# Editing a minibinder against a Bacillota nucleotidyltransferase family protein

The target is a nucleotidyltransferase family protein from Bacillota, possibly a single domain of it.

Target sequence: MAVSCIVMASGMSKRMNENKLLLTLNKKMIFEYILDTISRIDFDEVIVVTRFKEIIDYSKKYKYKVVINKNFEEGQASSIRLGVNSAKKNNDYMFFVADQPFIREKTINYILEKNKENKGKIIVPYYNGLKGNPVVFGNIFRKDLLNLSGDKGGSIVIKQNKDRVKNIFIKTEDSFENFDIDNKKDYEVLKRKYEK

Starting binder: MSEEIEEEARRFLRRARLVLAGDPEANKDEERRGSAYEYFGGDPDEDPEFRAERYLHRAESLLAKTDDPELRRELREVREGFREFLR

Predicted complex (target, then binder):
Amino acid sequence: MAVSCIVMASGMSKRMNENKLLLTLNKKMIFEYILDTISRIDFDEVIVVTRFKEIIDYSKKYKYKVVINKNFEEGQASSIRLGVNSAKKNNDYMFFVADQPFIREKTINYILEKNKENKGKIIVPYYNGLKGNPVVFGNIFRKDLLNLSGDKGGSIVIKQNKDRVKNIFIKTEDSFENFDIDNKKDYEVLKRKYEK
Amino acid sequence: MSEEIEEEARRFLRRARLVLAGDPEANKDEERRGSAYEYFGGDPDEDPEFRAERYLHRAESLLAKTDDPELRRELREVREGFREFLR
Repeated sequence: MAVSCIVMASGMSKRMNENKLLLTLNKKMIFEYILDTISRIDFDEVIVVTRFKEIIDYSKKYKYKVVINKNFEEGQASSIRLGVNSAKKNNDYMFFVADQPFIREKTINYILEKNKENKGKIIVPYYNGLKGNPVVFGNIFRKDLLNLSGDKGGSIVIKQNKDRVKNIFIKTEDSFENFDIDNKKDYEVLKRKYEK
Repeated sequence: MSEEIEEEARRFLRRARLVLAGDPEANKDEERRGSAYEYFGGDPDEDPEFRAERYLHRAESLLAKTDDPELRRELREVREGFREFLR
């Protein structure tokens, strides 16, 4: 029943020539928004998987556990494995991405309530009909997550376990809850919306 | 209003019409791919009622933020199509 929060913060910014997580909105770095929001949620533990000094240092503010991903170039699976391997074995695992700054505390708590109602499942949120994060894996999927290899993401585990997936709908008036930064155009959209 | 919102609405309308028509092409075009999908992305093969429900939610969301009268008319038409399917 307890939930480990795992923040994926070691990805490459290949479609941008700069580290997107260190870009600022209102004088605050993108990754700081999600780490601040997570601090207000009652997680059993918070694990930040990263390779960036700025994120390591900021995580100390909340005494989050930091796992250094030196093998980030091996693909997405390495970050998932490192996070899960560091997490308590009997916890459920809730995965966040650091480039999605504006998910609301209310939404996270709603997803956690749905996880309590659906033990042993994978909880997948859909924001106004669009798939998003955070995804929650019941502890029974720990071994599946640890067996991920290469450049494969966790979607393989979801695909292999369709009968244990609980899709949930989140209605939000602010579609930016599910907005992540992938390229420079995305960042400019957020700047127009949030900077004064 | 926002050109990004209108562009999103037009892309959605194209997809939604394929789904309502039962066109197999609807199964090939996924939603926008970004870093949020990097770790857990991709929609699995899905139940037709669940897909219709997702599209209804998207239509309602786009109606709430789209001002163009023609786009609003098209979005309402598609919304009614999915409501009919779900009845």

Nothing here has been measured: every structure and every effect on binding is a model's prediction.

## Phenylalanine in place of Lys65

With phenylalanine in place of the binder's Lys65, predicted affinity falls sharply. The lysine, in helix 3, only grazes the target's Ser175, yet the edited binder has no reliable pose. So faint a contact does not explain the drop, and the starting design stays.

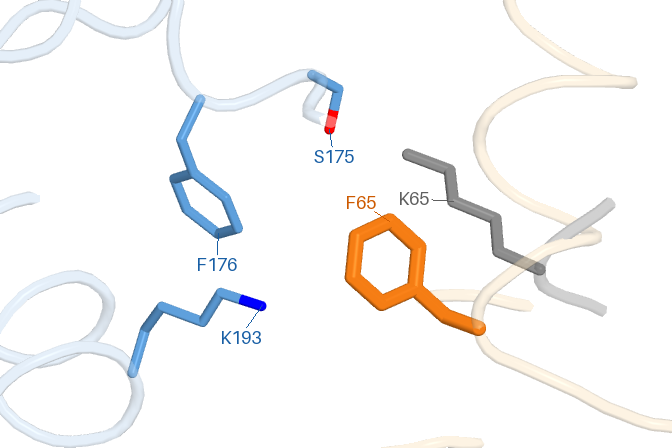
Phenylalanine in place of Lys65, overlaid on the earlier pose near the target's Ser175, Phe176 and Lys193, with the old side chain gray, the new one orange and target residues blue. Dashes in these pictures mark polar contacts in a single prediction; a bond that most other predictions lack is treated as absent in the text.

## Valine in place of Ala36

Valine in place of Ala36, in helix 2, is predicted to boost binding. The alanine rests against the target's Asp180 and makes a backbone hydrogen bond to it, whereas valine packs against the target loop of Lys131, Gly132 and Asn133. The binder's Ser35 also gains a hydrogen bond to Asn133, and its Phe40 reaches the target's Met8 and Ile158. The branched side chain probably fills the space beside the loop and seats the helix more snugly. This becomes the best design so far.

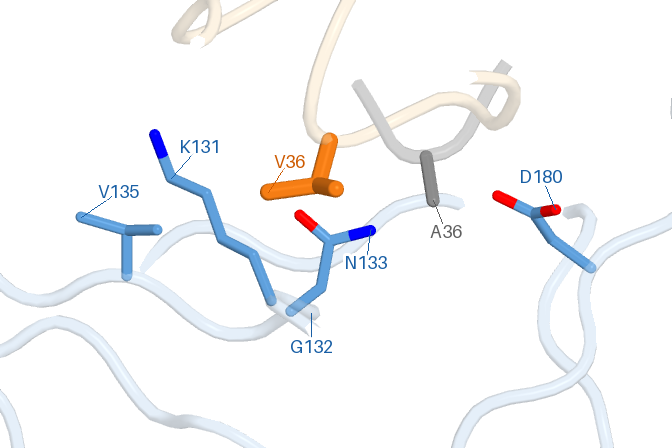
Valine in place of Ala36, with the target's Lys131, Gly132, Asn133 and Asp180.

## Asparagine in place of Phe40

Computed binding goes down steeply with asparagine in place of Phe40. This helix 2 phenylalanine sits among the target's Met8, Ile80, Phe95, Val135, Phe137, Gly154 and Ile158, a largely hydrophobic pocket. With asparagine, the model cannot place the binder with confidence. A small polar amide would probably leave the pocket underfilled and find few hydrogen-bond partners there. Phe40 is kept.

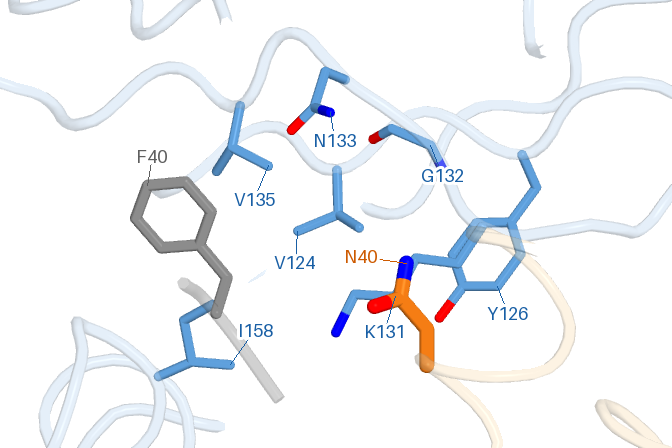
Asparagine in place of Phe40, overlaid on the earlier pose near the target's Asn133, Val135 and Ile158.

## Glutamate in place of Arg54

Glutamate in place of Arg54, in helix 3, makes predicted binding much weaker. The arginine lies against the target's Tyr126, Gly129 and Phe169 and hydrogen-bonds to the backbone of Gly129. The glutamate design has no dependable pose. Arginine's long chain and flat, positive tip suit aromatic neighbors and can donate hydrogen bonds, so a shorter acid is plausibly a poor substitute. The edit is dropped.

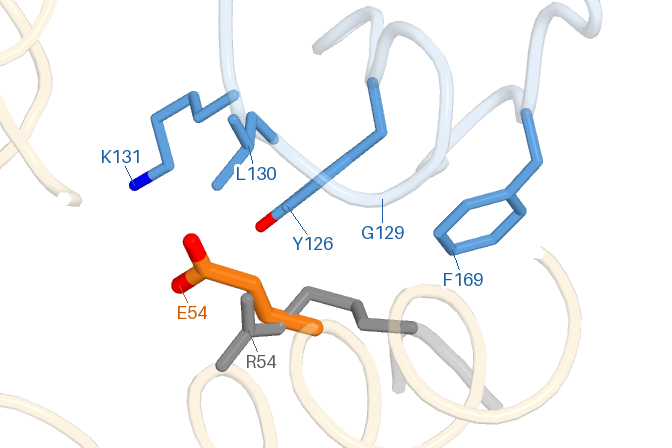
Glutamate in place of Arg54, with the target's Tyr126, Gly129 and Phe169.

## Aspartate in place of Arg54

Aspartate in place of Arg54 is also predicted to be very harmful, and the binder's placement is again uncertain. Shorter still than glutamate, it presumably cannot cover the target's Tyr126 and Phe169 or donate a hydrogen bond to Gly129. Arginine stays.

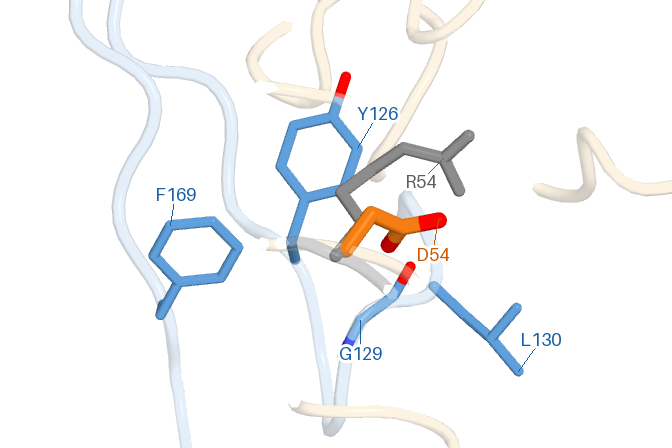
Aspartate in place of Arg54, overlaid on the earlier pose beside the target's Tyr126, Gly129 and Phe169.

## Tyrosine in place of Phe40

Predicted affinity falls a long way with tyrosine in place of Phe40. The edit adds only a hydroxyl to the ring, but no trustworthy pose emerges. That group may crowd the pocket around the target's Phe95, Val135 and Phe137, or be buried without a partner. Together with asparagine, this suggests a site that needs a close, nonpolar fit, and phenylalanine remains.

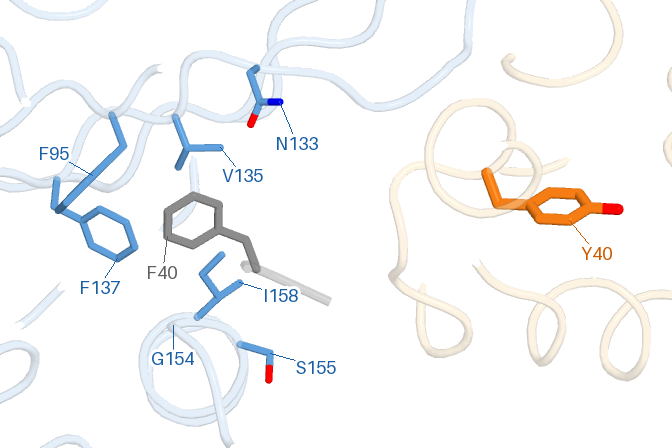
Tyrosine in place of Phe40, overlaid on the earlier pose among the target's Phe95, Val135, Phe137 and Ile158.

## Histidine in place of Arg54

Histidine in place of Arg54 is predicted to diminish binding greatly. Like the two acids, it leaves the pose unresolved. Because histidine is usually neutral, an added negative charge cannot account for all three results. The likelier common cause is the loss of arginine's reach and positive tip across the target's Tyr126, Gly129 and Phe169. The Val36 design is still the best so far.

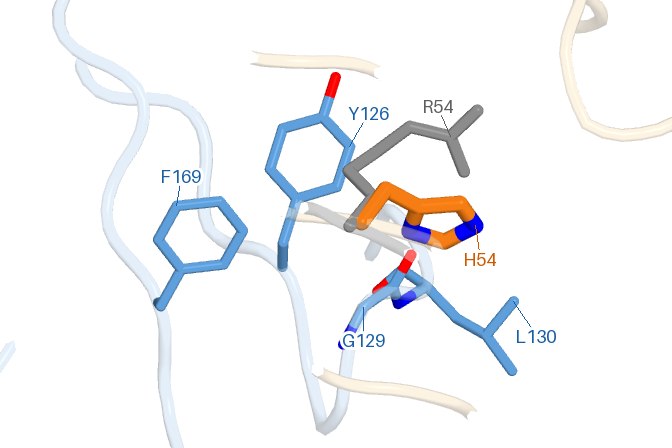
Histidine in place of Arg54, overlaid on the earlier pose next to the target's Tyr126, Gly129 and Phe169.

## Glutamine in place of Glu60

With glutamine in place of Glu60, in helix 3, computed binding goes down markedly. The glutamate forms a salt bridge with the target's Lys171, while the glutamine design has no convincing pose. Glutamine keeps the shape but removes the charge, so the lost pairing may matter, although one salt bridge is a thin explanation for so large a change. Glu60 is retained.

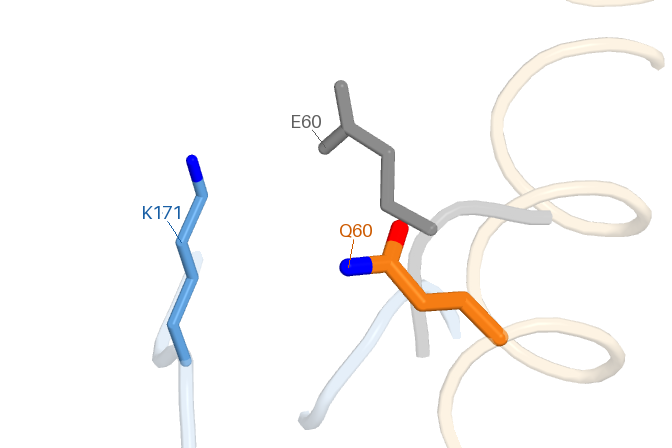
Glutamine in place of Glu60, overlaid on the earlier pose by the target's Lys171.

## Histidine in place of Arg58

Predicted affinity rises with histidine in place of Arg58, in helix 3. The arginine packs against the target's Gly129 and Leu130. Histidine keeps the Leu130 contact, and its backbone hydrogen-bonds to that of the target's Asn128. The binder's Asp45 also gains a backbone hydrogen bond to the target's Lys162. A compact ring may let the helix settle more comfortably against the Asn128 loop. His58 joins Val36 in the best design so far.

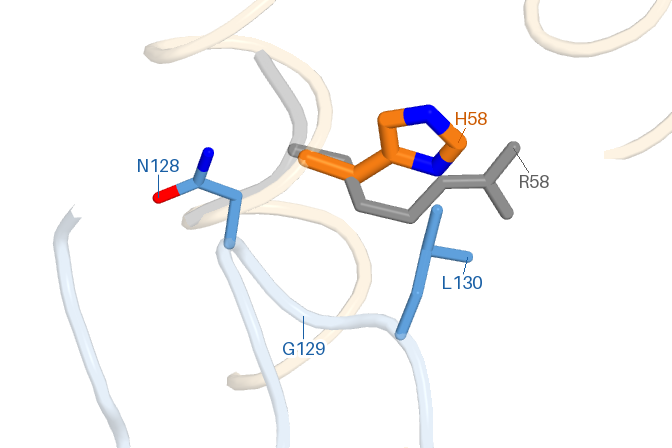
Histidine in place of Arg58, with the target's Asn128, Gly129 and Leu130.

## Serine in place of Tyr39

Serine in place of Tyr39, in helix 2, leaves predicted binding far weaker. The tyrosine packs against the target's Met8, Gln76, Ile80 and Val97, hydrogen-bonds to Gln76, and makes a backbone-to-backbone hydrogen bond with Gly154. Serine holds no lasting contact. The pose shifts, and the binder's Ser35 loses its hold on the target's Val97 and Asp180. The large ring appears to anchor this helix, so Tyr39 stays.

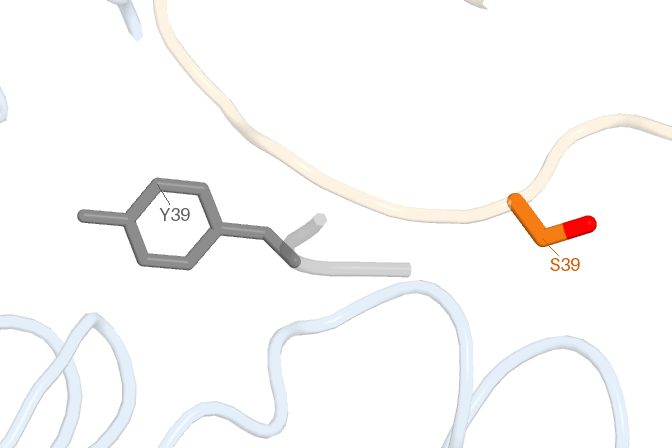
Serine in place of Tyr39, with the earlier binder overlaid on the new pose and no target residue close enough to draw.

## Aspartate in place of Glu30, glutamate in place of Pro44, isoleucine in place of His57

Aspartate in place of Glu30, glutamate in place of Pro44 and isoleucine in place of His57 are together predicted to be helpful. The first two lie in binder loops and make no stable target contact before or after. In helix 3, isoleucine packs against the target's Asn128 and Phe169 as histidine does, perhaps offering that aromatic ring a more hydrophobic partner.

Elsewhere, the binder's Gly42 gains a backbone hydrogen bond to the target's Lys131. Binder Asp43 moves its salt bridge from the target's Lys162 to Lys131, and binder Asp45 takes up Lys162. The binder loses the salt bridge from its Glu38 to the target's Arg15, as well as His58's backbone bond to Asn128. No single edit can be credited, and all three are carried forward.

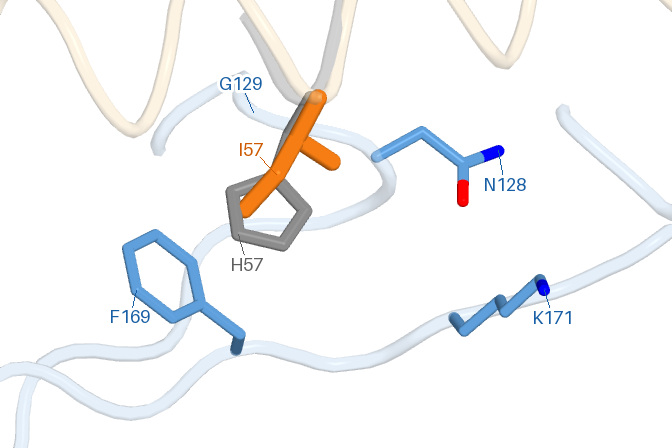
Isoleucine in place of His57, with the target's Asn128, Gly129, Phe169 and Lys171.

## Lysine in place of Glu53

Lysine in place of Glu53, in helix 3, is predicted to be harmless, with no clear gain. Both residues lean on the target's Phe169, probably through their aliphatic stems, which would explain why reversing the charge matters little. The binder's Arg54 loses its Phe169 contact and its hydrogen bond to Gly129, a hint that these alone do not explain why arginine is favored there. The edit is not adopted.

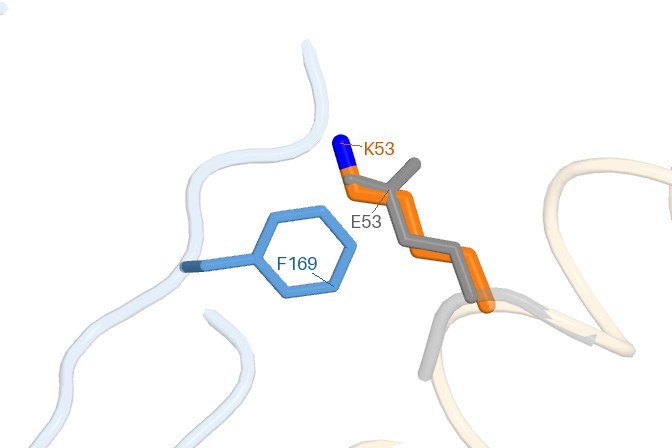
Lysine in place of Glu53, beside the target's Phe169.

## Lysine in place of Glu7, leucine in place of Tyr37, arginine in place of Gly41

With lysine in place of Glu7, leucine in place of Tyr37 and arginine in place of Gly41, predicted affinity falls heavily. In helix 1, Glu7's salt bridge to the target's Lys185 disappears, and like charges may now repel. In helix 2, Tyr37 packs against the target's Lys131, which leucine only brushes. Gly41, in the following loop, makes a backbone hydrogen bond to that same lysine, while arginine makes no persistent contact.

The binder's Tyr39 and Phe40 gain backbone hydrogen bonds to the target's Ser155 and Lys131, respectively, but its Ser35 and Val36 lose contacts. A loosened grip around Lys131 is one plausible cause, though the edits cannot be separated. None is kept.

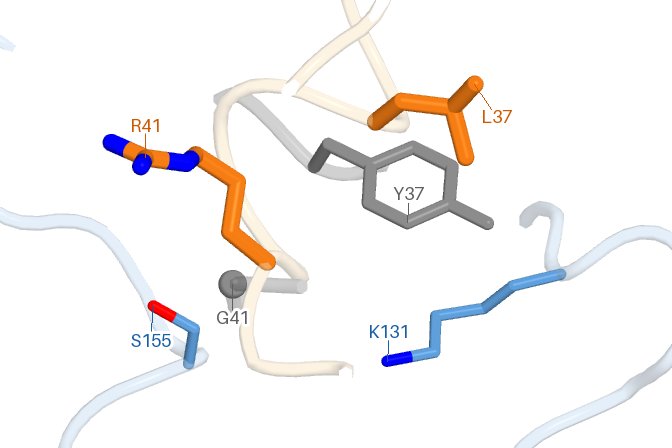
Arginine in place of Gly41 and leucine in place of Tyr37, with the target's Lys131 and Ser155.

## Glutamate in place of Arg83

Computed binding is essentially unchanged with glutamate in place of Arg83. Neither side chain at this helix 4 position holds a contact with the target, which likely explains the tolerance. The best design so far keeps its arginine.

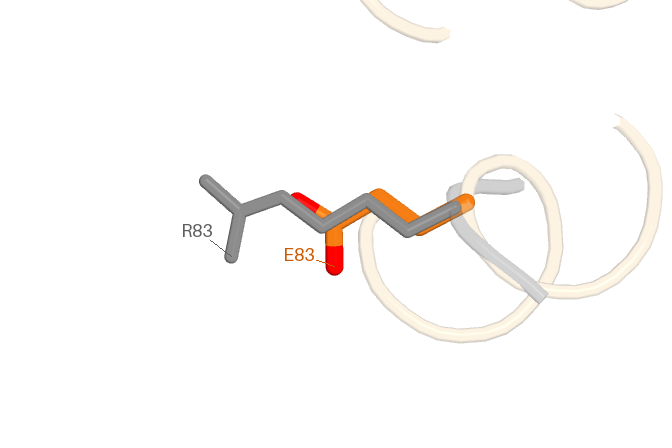
Glutamate in place of Arg83, with no target residue near enough to be shown.

## Alanine in place of Val36, histidine in place of Ile57, arginine in place of His58

Alanine in place of Val36, histidine in place of Ile57 and arginine in place of His58 restore three starting residues, and predicted binding is weaker. Alanine touches only the target's Gly132, giving up Lys131 and Asn133. His57 keeps the target's Asn128 and Phe169 and adds Lys171, while Arg58 still meets Leu130.

The binder's Glu38 and Asp43 regain bonds to the target's Arg15 and Tyr126, respectively, but helix 1 loses contacts with the target's Val189 and Lys185. The result agrees with the earlier gains from Val36 and His58 without isolating the effect of Ile57. The reversions are discarded.

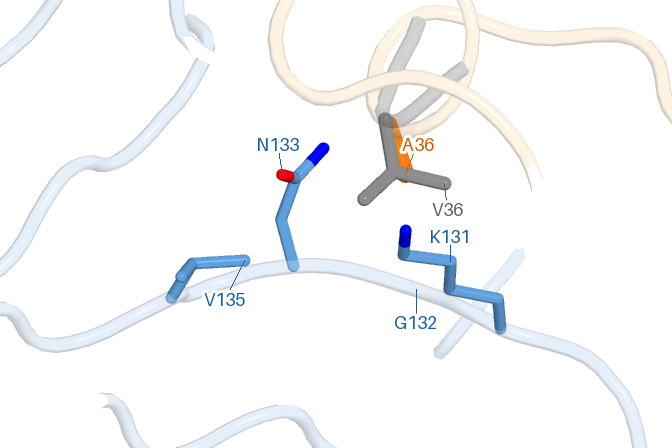
Alanine in place of Val36, with the target's Lys131, Gly132, Asn133 and Val135.

## The best design and what the target wants

The best design overall carries Asp30, Val36, Glu44, Ile57 and His58. Its predicted binding is far stronger than that of the starting binder, and its interface is modelled with confidence.

Final sequence: MSEEIEEEARRFLRRARLVLAGDPEANKDDERRGSVYEYFGGDEDEDPEFRAERYLIHAESLLAKTDDPELRRELREVREGFREFLR

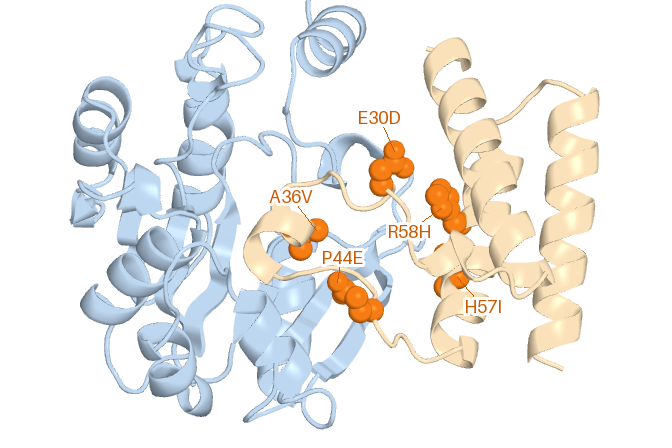
The whole final complex, with the target pale blue, the binder pale orange and the side chains that differ from the start as orange spheres.

The predictions favor a binder anchored by two aromatic residues in helix 2: Phe40 in the hydrophobic pocket around the target's Phe95, Val135 and Phe137, and Tyr39 against its Met8, Gln76, Ile80 and Val97. A small branched hydrophobe, valine, suits binder position 36, while the binder's Ser35 hydrogen-bonds to the target's Asn133 and Asp180.

Along helix 3, they favor a long, positive arginine at 54 and a compact histidine at 58. The binder's Phe50 and Ile57 add packing on the target's Phe169, and position 53 accepts either glutamate or lysine. Around the edges, the binder's acidic Glu4, Glu7, Asp43 and Asp45 pair with the target's Arg192, Lys185, Lys131 and Lys162, respectively.

The predictions argue against polar groups at binder position 40, a small residue at 39, shorter side chains at 54, and changing Glu7, Tyr37 and Gly41 together as was done here. They also disfavor glutamine at 60 and phenylalanine at 65, so even positions with little contact deserve checking.